# Shaping a nanobody against a Bartonella DUF1476 protein

Our target is a DUF1476 domain-containing protein from Bartonella, possibly just one domain of it: MDGMKERADAFEQKYMIDEELRFKANALSNRMIGLWAADRLGKTGEAANEYAKEVVNASFQRSNEEAVVQKIVHDFHASNVEIDESKLRNKMAQLLREAIERVKNS

Our starting binder is a nanobody of 118 residues: EVQLQASGGGLVQPGGSLRLSCAASGIISSIALTSWYRQAPGKQREVVATISDLGGTRYQDSVEGRFTISRDMAKNTVYLQMNSLKPEDTAVYFCNALLDDGGGRSYWGQGTQVTVSS

Here is the predicted structure of the unmutated complex.
Amino acid sequence: MDGMKERADAFEQKYMIDEELRFKANALSNRMIGLWAADRLGKTGEAANEYAKEVVNASFQRSNEEAVVQKIVHDFHASNVEIDESKLRNKMAQLLREAIERVKNS
Amino acid sequence: EVQLQASGGGLVQPGGSLRLSCAASGIISSIALTSWYRQAPGKQREVVATISDLGGTRYQDSVEGRFTISRDMAKNTVYLQMNSLKPEDTAVYFCNALLDDGGGRSYWGQGTQVTVSS
């Protein structure tokens, strides 16, 4: 018995096979990380919303997660804002888990 | 609230083409993504194509190169141009608008039947 297979929790297996849930949660999480990044870049109101749209749109490239990471890192560097890439990826994983719950409860 | 009106389905021979339309009304400024889903009898509903507010597109592998999603901003309508249709594309097609409100809410249009048969 390997721990990660049969014990794949119901949420993780449902997420992996429920294409609608997975798609919506990924889209929502990209919006959420976009808003998080916008705040760190000093953007508010409509500017923050527009930045989040840019991040969501970036996720539509072939490398999707890496495209989002690359965009945010680039934008932080362009604004002289410090960024830790490993912390960014951890935040993205956290926000994906939150997005999954929001979509399930919506 | 957003309302979606899907249309354009029909019966077509293999190799033929159809264009589906998804017209949106209501508070449409809140739409972040518009997607076409399809559901064949006995199968799970699946995402076929998606277009983002800024024009990014994504396609299911099985339709890439044959289907094109596009948007007419003036008409608030998203299209799915389906070319080189195969019997395997037979399904009820639905459009979905995912809202840009942080809550994961979405709205569905009624289904439109696409049948590819000789």

The site is mostly helical. It offers two aromatic side chains, the target's Phe23 and Phe60, among polar and charged neighbors such as Lys24, Arg31, Lys53, Asn57 and Arg102. The nanobody meets it with its three CDR loops and part of its framework. We number each chain sequentially, without an antibody numbering scheme.

Every structure and outcome here reflects how a prediction model sees the interface, and none is a laboratory measurement. Each design is built on the running best and compared with it. Replaced residues always belong to the binder.

## Around the target's Phe23 and Asn57

We begin with Ser35 to Glu in CDR1, Gly55 to Pro in CDR2 and Asn96 to Tyr in CDR3. The old residues only graze the target, at Phe23, Asn57 and Lys24 respectively. The predicted effect is strongly negative, and the model cannot place the nanobody with confidence. Light contact may not mean spare room, and proline could also distort the loop.

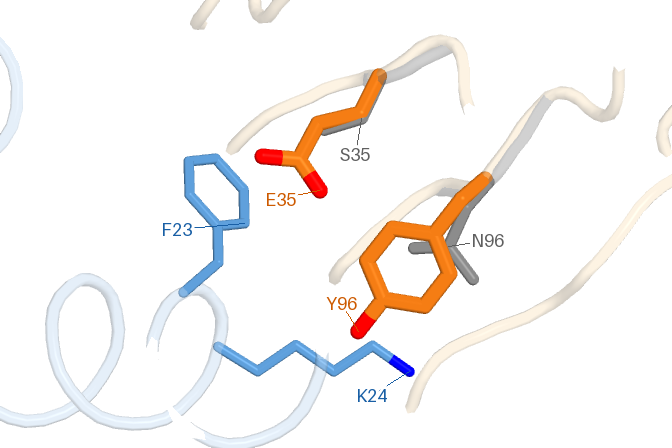
Ser35 to Glu and Asn96 to Tyr, overlaid on the earlier pose near target Phe23 and Lys24, with old side chains gray, new ones orange and target residues blue. Each close-up shows one of several predicted models, with close polar atoms joined by dashes; the discussion ignores those that don't recur across predictions.

Now take Gly55 to Ser and Asn96 to Gly, the same light contacts with target Asn57 and Lys24. This design scores below the start. Ser55 still brushes Asn57, while Gly96 has no steady partner. Elsewhere, binder Arg45 gains a salt bridge to target Glu20 and some packing is added, but binder Val47 and Gly104 lose their backbone hydrogen bonds. Extra glycine flexibility may let the interface shift.

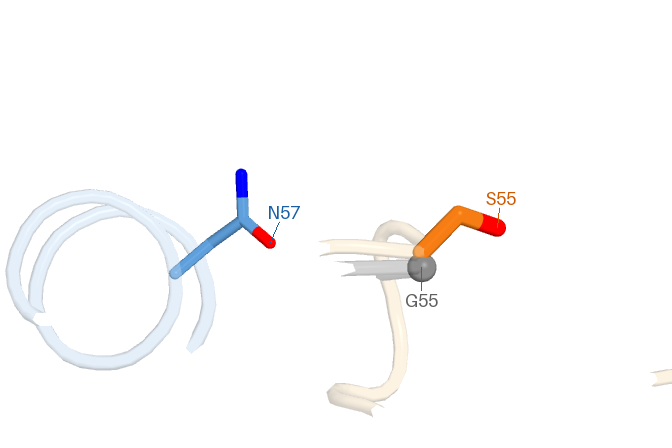
Gly55 to Ser, beside target Asn57.

Next come Leu33 to Gln, Leu98 to Val and Gly104 to Asp. Leu33 rests on the target's Phe23 and Phe60, Leu98 lies against its Lys24, and Gly104 makes a backbone hydrogen bond to its Ser106. The calculation heavily disfavors this design, finding no reliable pose. A polar amide is plausibly a poor substitute for leucine against aromatic rings, though any of the three could be responsible.

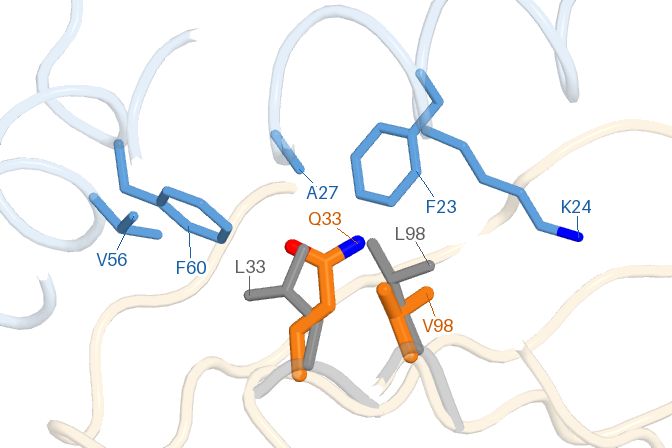
Leu33 to Gln and Leu98 to Val, overlaid on the earlier pose with target Phe23, Lys24 and Phe60.

## CDR2 and the tip of CDR3

Consider Asp53 to Met, Leu54 to Phe and Gly102 to Phe. Asp53 forms a salt bridge with target Lys53, Leu54 lies across target Lys53, Glu54 and Asn57, and Gly102 hydrogen-bonds through the backbone to target Arg102. By the model, this design is far less likely to bind, and its placement is uncertain. Methionine cannot keep the charge pair, and the new rings may crowd the surface.

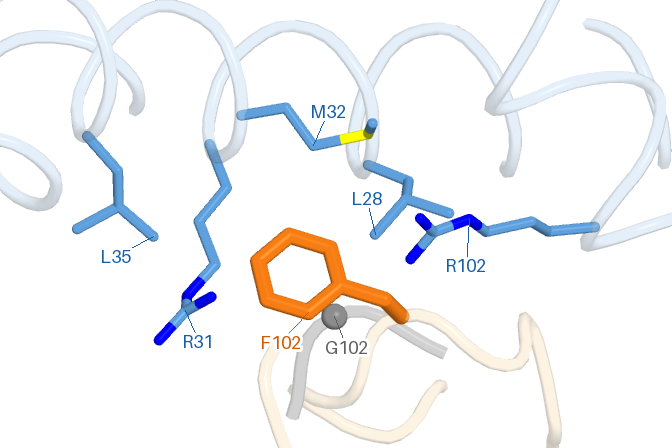
Gly102 to Phe, among target Leu28, Arg31 and Arg102.

We turn to Ser52 to Asp, Arg58 to Thr and Arg105 to Lys. Ser52 and Arg58 both lean on target Phe60, and they hydrogen-bond to target Asn57 and the backbone of target Ser59, respectively. Arg105 just brushes the target's Ser106. The modelled interface deteriorates sharply, leaving no dependable pose. Threonine probably lacks the reach to do arginine's job, although that replacement is not tested alone.

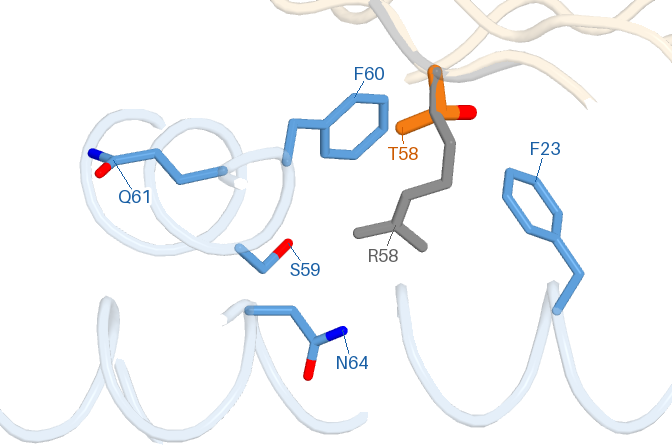
Arg58 to Thr, overlaid on the earlier pose near target Ser59 and Phe60.

Here we have Thr50 to Asp and Gly103 to Asn. Thr50 sits against the target's Phe23 and Phe60, while Gly103 skims its Leu28, Arg102 and Ser106. The predicted effect is positive, and both replacements enter the running best. The new residues touch the same partners as the old, so the contacts do not explain the gain. Aspartate is hardly an obvious choice beside two aromatic rings.

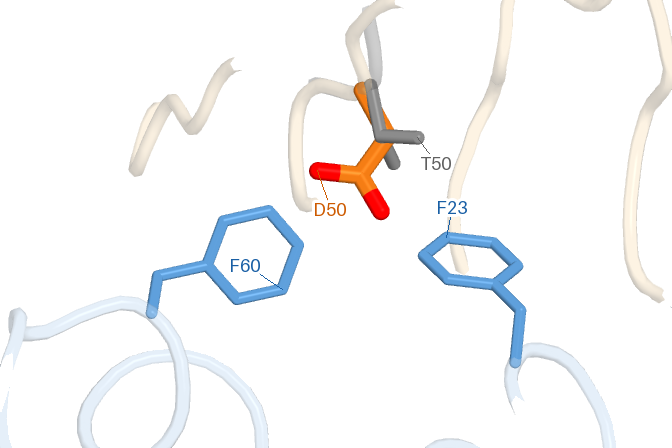
Thr50 to Asp, against target Phe23 and Phe60.

Then we try Gly56 to Ala and Gly102 to Asp. These glycines make backbone hydrogen bonds to target Asn57 and Arg102, respectively. The modelled interface improves, and we carry both forward. Each keeps its hydrogen bond, while Ala56 adds packing on target Phe60 and Asp102 adds a salt bridge to target Arg31. Binder Gly104 loses its bond to the target's Ser106. A methyl beside a ring and an acid beside an arginine could both help.

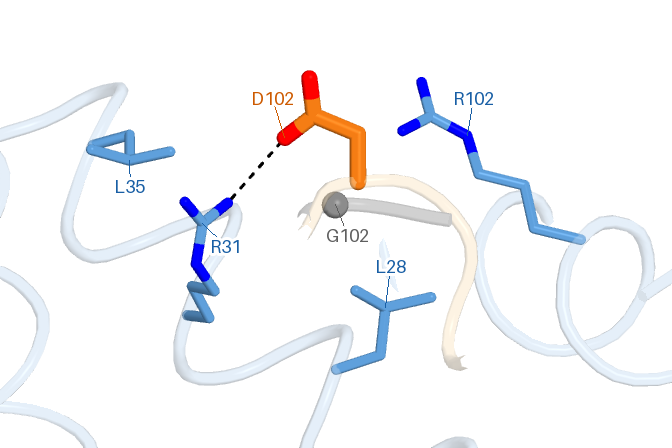
Gly102 to Asp, near target Arg31 and Arg102.

Suppose we take Asp50 to Thr, restoring the original, along with Asp100 to Gly. Asp50 contacts both target phenylalanines, and Asp100 lies against target Arg31 in a salt bridge. The result scores below the running best. Thr50 touches the same rings, but Gly100 offers Arg31 only a backbone hydrogen bond. Binder Gly104 regains its bond, and binder Ser35 slips off target Phe23. The missing salt bridge is a likely cost, and the reversal may add to it.

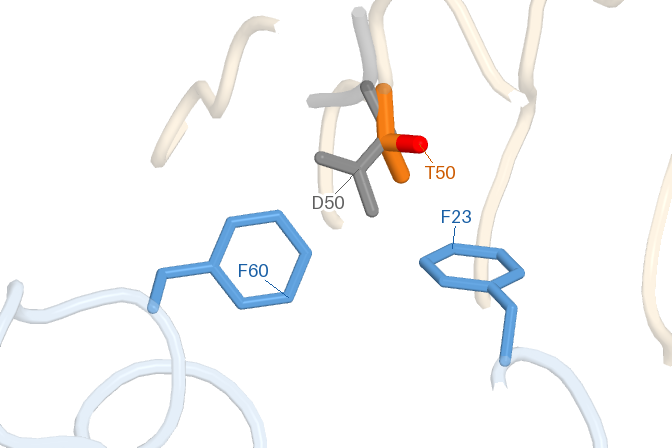
Asp50 to Thr, with target Phe23 and Phe60.

## The contacts with Lys24, Arg31 and Phe60

Our next pair is Ser35 to Phe and Leu98 to Asp. In the running best, Ser35 sits against target Phe23 and Leu98 against target Lys24. This design is much less likely to bind, by the model, which settles on no convincing pose. Position 35 may be too tight for a ring. An acid near lysine sounds attractive, but leucine may be serving the lysine's hydrocarbon stem.

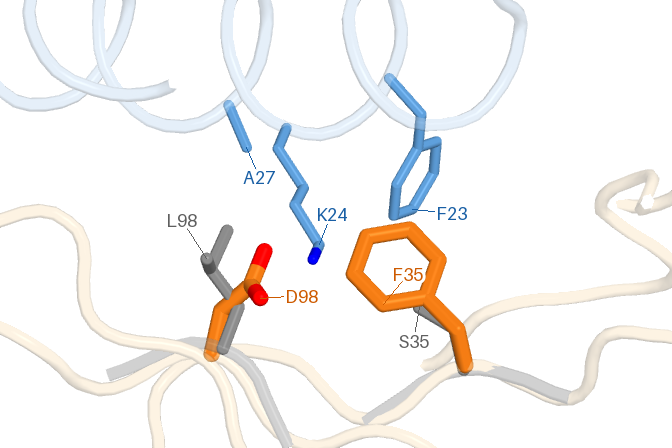
Ser35 to Phe and Leu98 to Asp, overlaid on the earlier pose near target Phe23 and Lys24.

What about Leu54 to Met with Asp100 to Arg? Leu54 covers target Lys53, Glu54 and Asn57, and Asp100 pairs with target Arg31. The design falls far below the running best, without a trustworthy pose. Methionine is a mild replacement, so the likelier culprit is the charge reversal, which would put arginine against arginine.

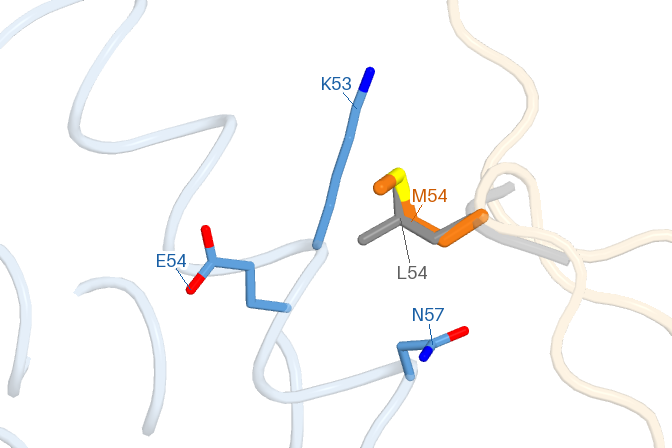
Leu54 to Met, overlaid on the earlier pose with target Lys53, Glu54 and Asn57.

Leu98 to Asp returns, now with Asp101 to Tyr. Leu98 rests on target Lys24, while Asp101 lightly touches target Leu28 and Arg31. The predicted effect is large and negative, and the docking is uncertain. Seeing this with two different partners casts suspicion on Asp98, though tyrosine's bulk could matter too.

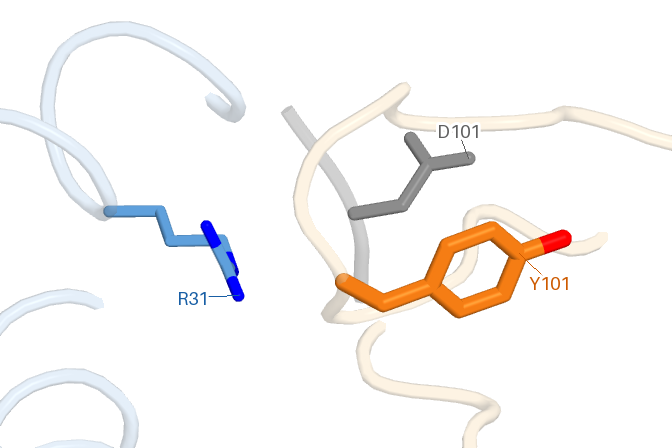
Asp101 to Tyr, overlaid on the earlier pose beside target Arg31.

Back in CDR2, we make Ala56 to Pro and Arg58 to Asn. Both old residues contact target Phe60, with Ala56 also hydrogen-bonded to target Asn57 and Arg58 to the backbone of target Ser59. The calculation strongly disfavors the pair and yields no confident arrangement. Proline has no backbone NH to donate and restricts the loop, while asparagine is probably too short to stand in for arginine.

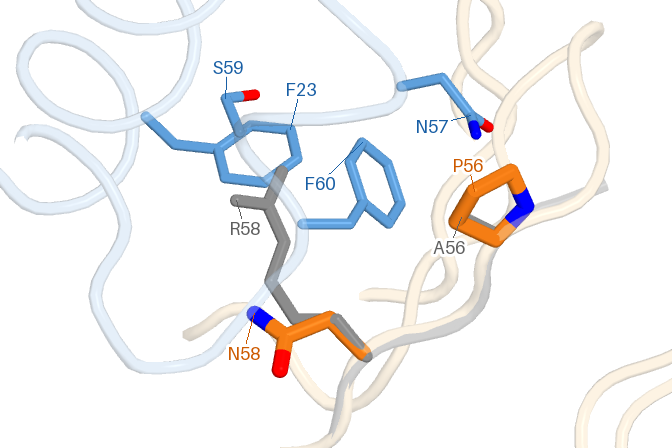
Ala56 to Pro and Arg58 to Asn, overlaid on the earlier pose near target Asn57, Ser59 and Phe60.

## CDR3 and the neighboring loops

Now consider Asp102 to Gln and the binder's Ser106 to Tyr. Asp102 engages target Arg31 and Arg102, and Ser106 hydrogen-bonds to target Lys24. The predicted effect is about neutral, so the running best stays. Gln102 merely brushes the arginines, whereas Tyr106 lies against Lys24 and hydrogen-bonds to its backbone. Around target Phe23, binder Tyr37 gains contact and binder Leu33 loses it. These and other exchanges may simply cancel.

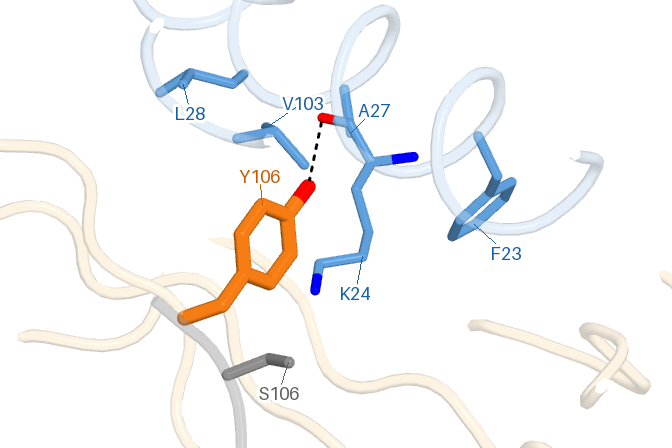
Ser106 to Tyr in the binder, near target Lys24, Ala27 and Leu28.

The following design combines Leu33 to Met, Asp53 to Leu and Ala56 to Leu. Leu33 touches both target phenylalanines, Asp53 pairs with target Lys53, and Ala56 meets target Asn57 and Phe60. The modelled interface deteriorates severely, with no secure pose. We again give up the acid facing Lys53, and leucine may overfill a space that accepts glycine or alanine.

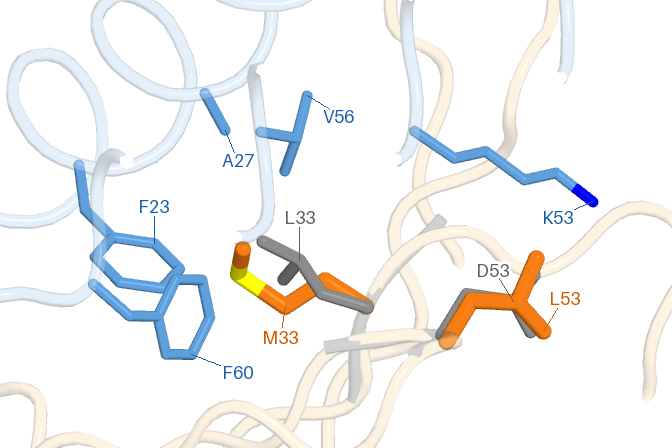
Leu33 to Met and Asp53 to Leu, overlaid on the earlier pose with target Phe23, Lys53 and Phe60.

Within CDR3, take Asp102 to Gly, Gly104 to Tyr and Ser106 to Gly. Asp102 contacts target Arg31 and Arg102, Gly104 skims the target's Leu28, Val103 and Ser106, and the binder's Ser106 bonds to target Lys24. This scores far below the running best, and the model cannot dock it confidently. The start docks with Gly102, so a crowding tyrosine or the lost serine seems the likelier main cause.

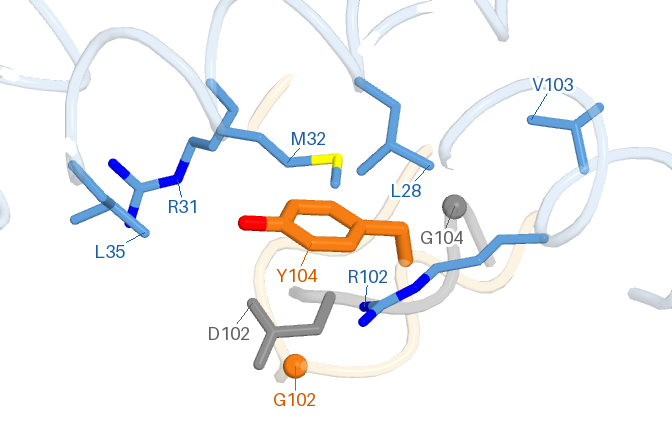
Gly104 to Tyr and Asp102 to Gly, near target Leu28, Arg31, Arg102 and Val103.

We move to Ala32 to Leu in CDR1, with Asp101 to Ser and Asp102 to Glu. Ala32 has no steady target contact, Asp101 grazes target Leu28 and Arg31, and Asp102 interacts with target Arg31 and Arg102. The calculation favors this design, which becomes the running best. Leu32 now reaches target Ala27, Arg31 and Val56, and Ser101 makes a backbone hydrogen bond to Arg31. Glu102 keeps the backbone bond to Arg102 but drops the salt bridge. Binder Ser30 and Asn103 gain hydrogen bonds to the target's Lys53 and Ser106, respectively. Leucine filling an unused, partly nonpolar patch is an appealing explanation, but the three share the credit.

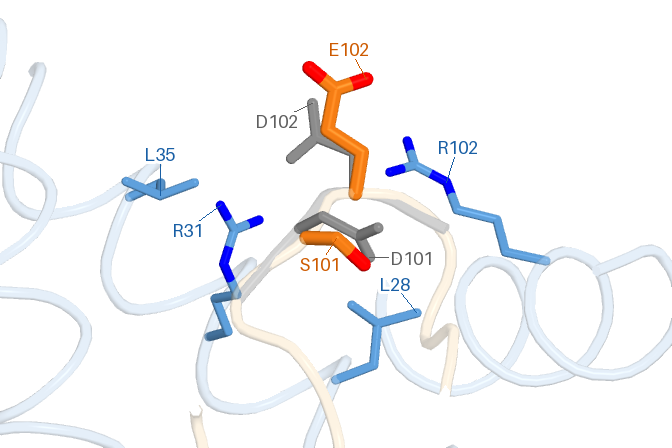
Asp102 to Glu and Asp101 to Ser, near target Arg31 and Arg102.

From there we try Arg58 to Asp and Ser101 to Arg. Arg58 contacts target Ser59 and Phe60, and Ser101 bonds to target Arg31. By the model, binding becomes far less likely, and no reliable pose emerges. Position 58 again loses its reach, and the new arginine may be repelled by Arg31.

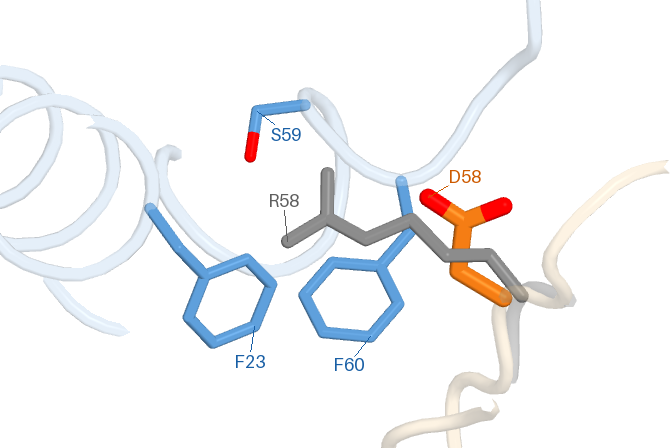
Arg58 to Asp, overlaid on the earlier pose near target Ser59 and Phe60.

## The whole interface

The overall best carries Ala32 to Leu, Thr50 to Asp, Gly56 to Ala, Asp101 to Ser, Gly102 to Glu and Gly103 to Asn. It scores far above the start, with a confidently predicted interface.

Its sequence is: EVQLQASGGGLVQPGGSLRLSCAASGIISSILLTSWYRQAPGKQREVVADISDLGATRYQDSVEGRFTISRDMAKNTVYLQMNSLKPEDTAVYFCNALLDSENGRSYWGQGTQVTVSS

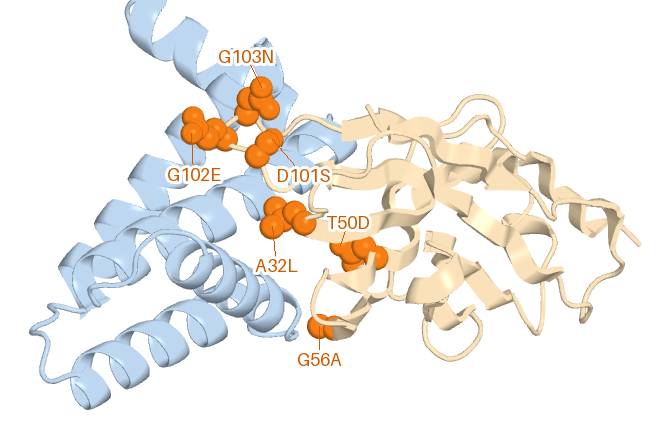
The final complex, with the target pale blue, the binder pale orange and side chains that differ from the start as orange spheres.

So what does this target want? Every design changes several residues, so our lessons about single positions are inferences. The predictions favor covering the target's Phe23 and Phe60 with binder Leu33, compact residues at 35, 50, 52 and 56, and the long Arg58. They favor leucines at binder positions 32, 54 and 98, where these can lie on nonpolar surface and the stems of charged side chains.

They also favor binder Asp53 facing target Lys53 and binder Asp100 facing target Arg31. Binder positions 101 to 103 contribute backbone hydrogen bonds, with serine, glutamate and asparagine in the best design, and a salt bridge from 102 appears optional.

The predictions argue against arginine near target Arg31, proline at binder positions 55 and 56, shortening Arg58, and replacing Leu98 with an acid. They also discourage bulky residues at binder positions 35, 56, 101 and 104, where the model seems to prefer a small side chain or none.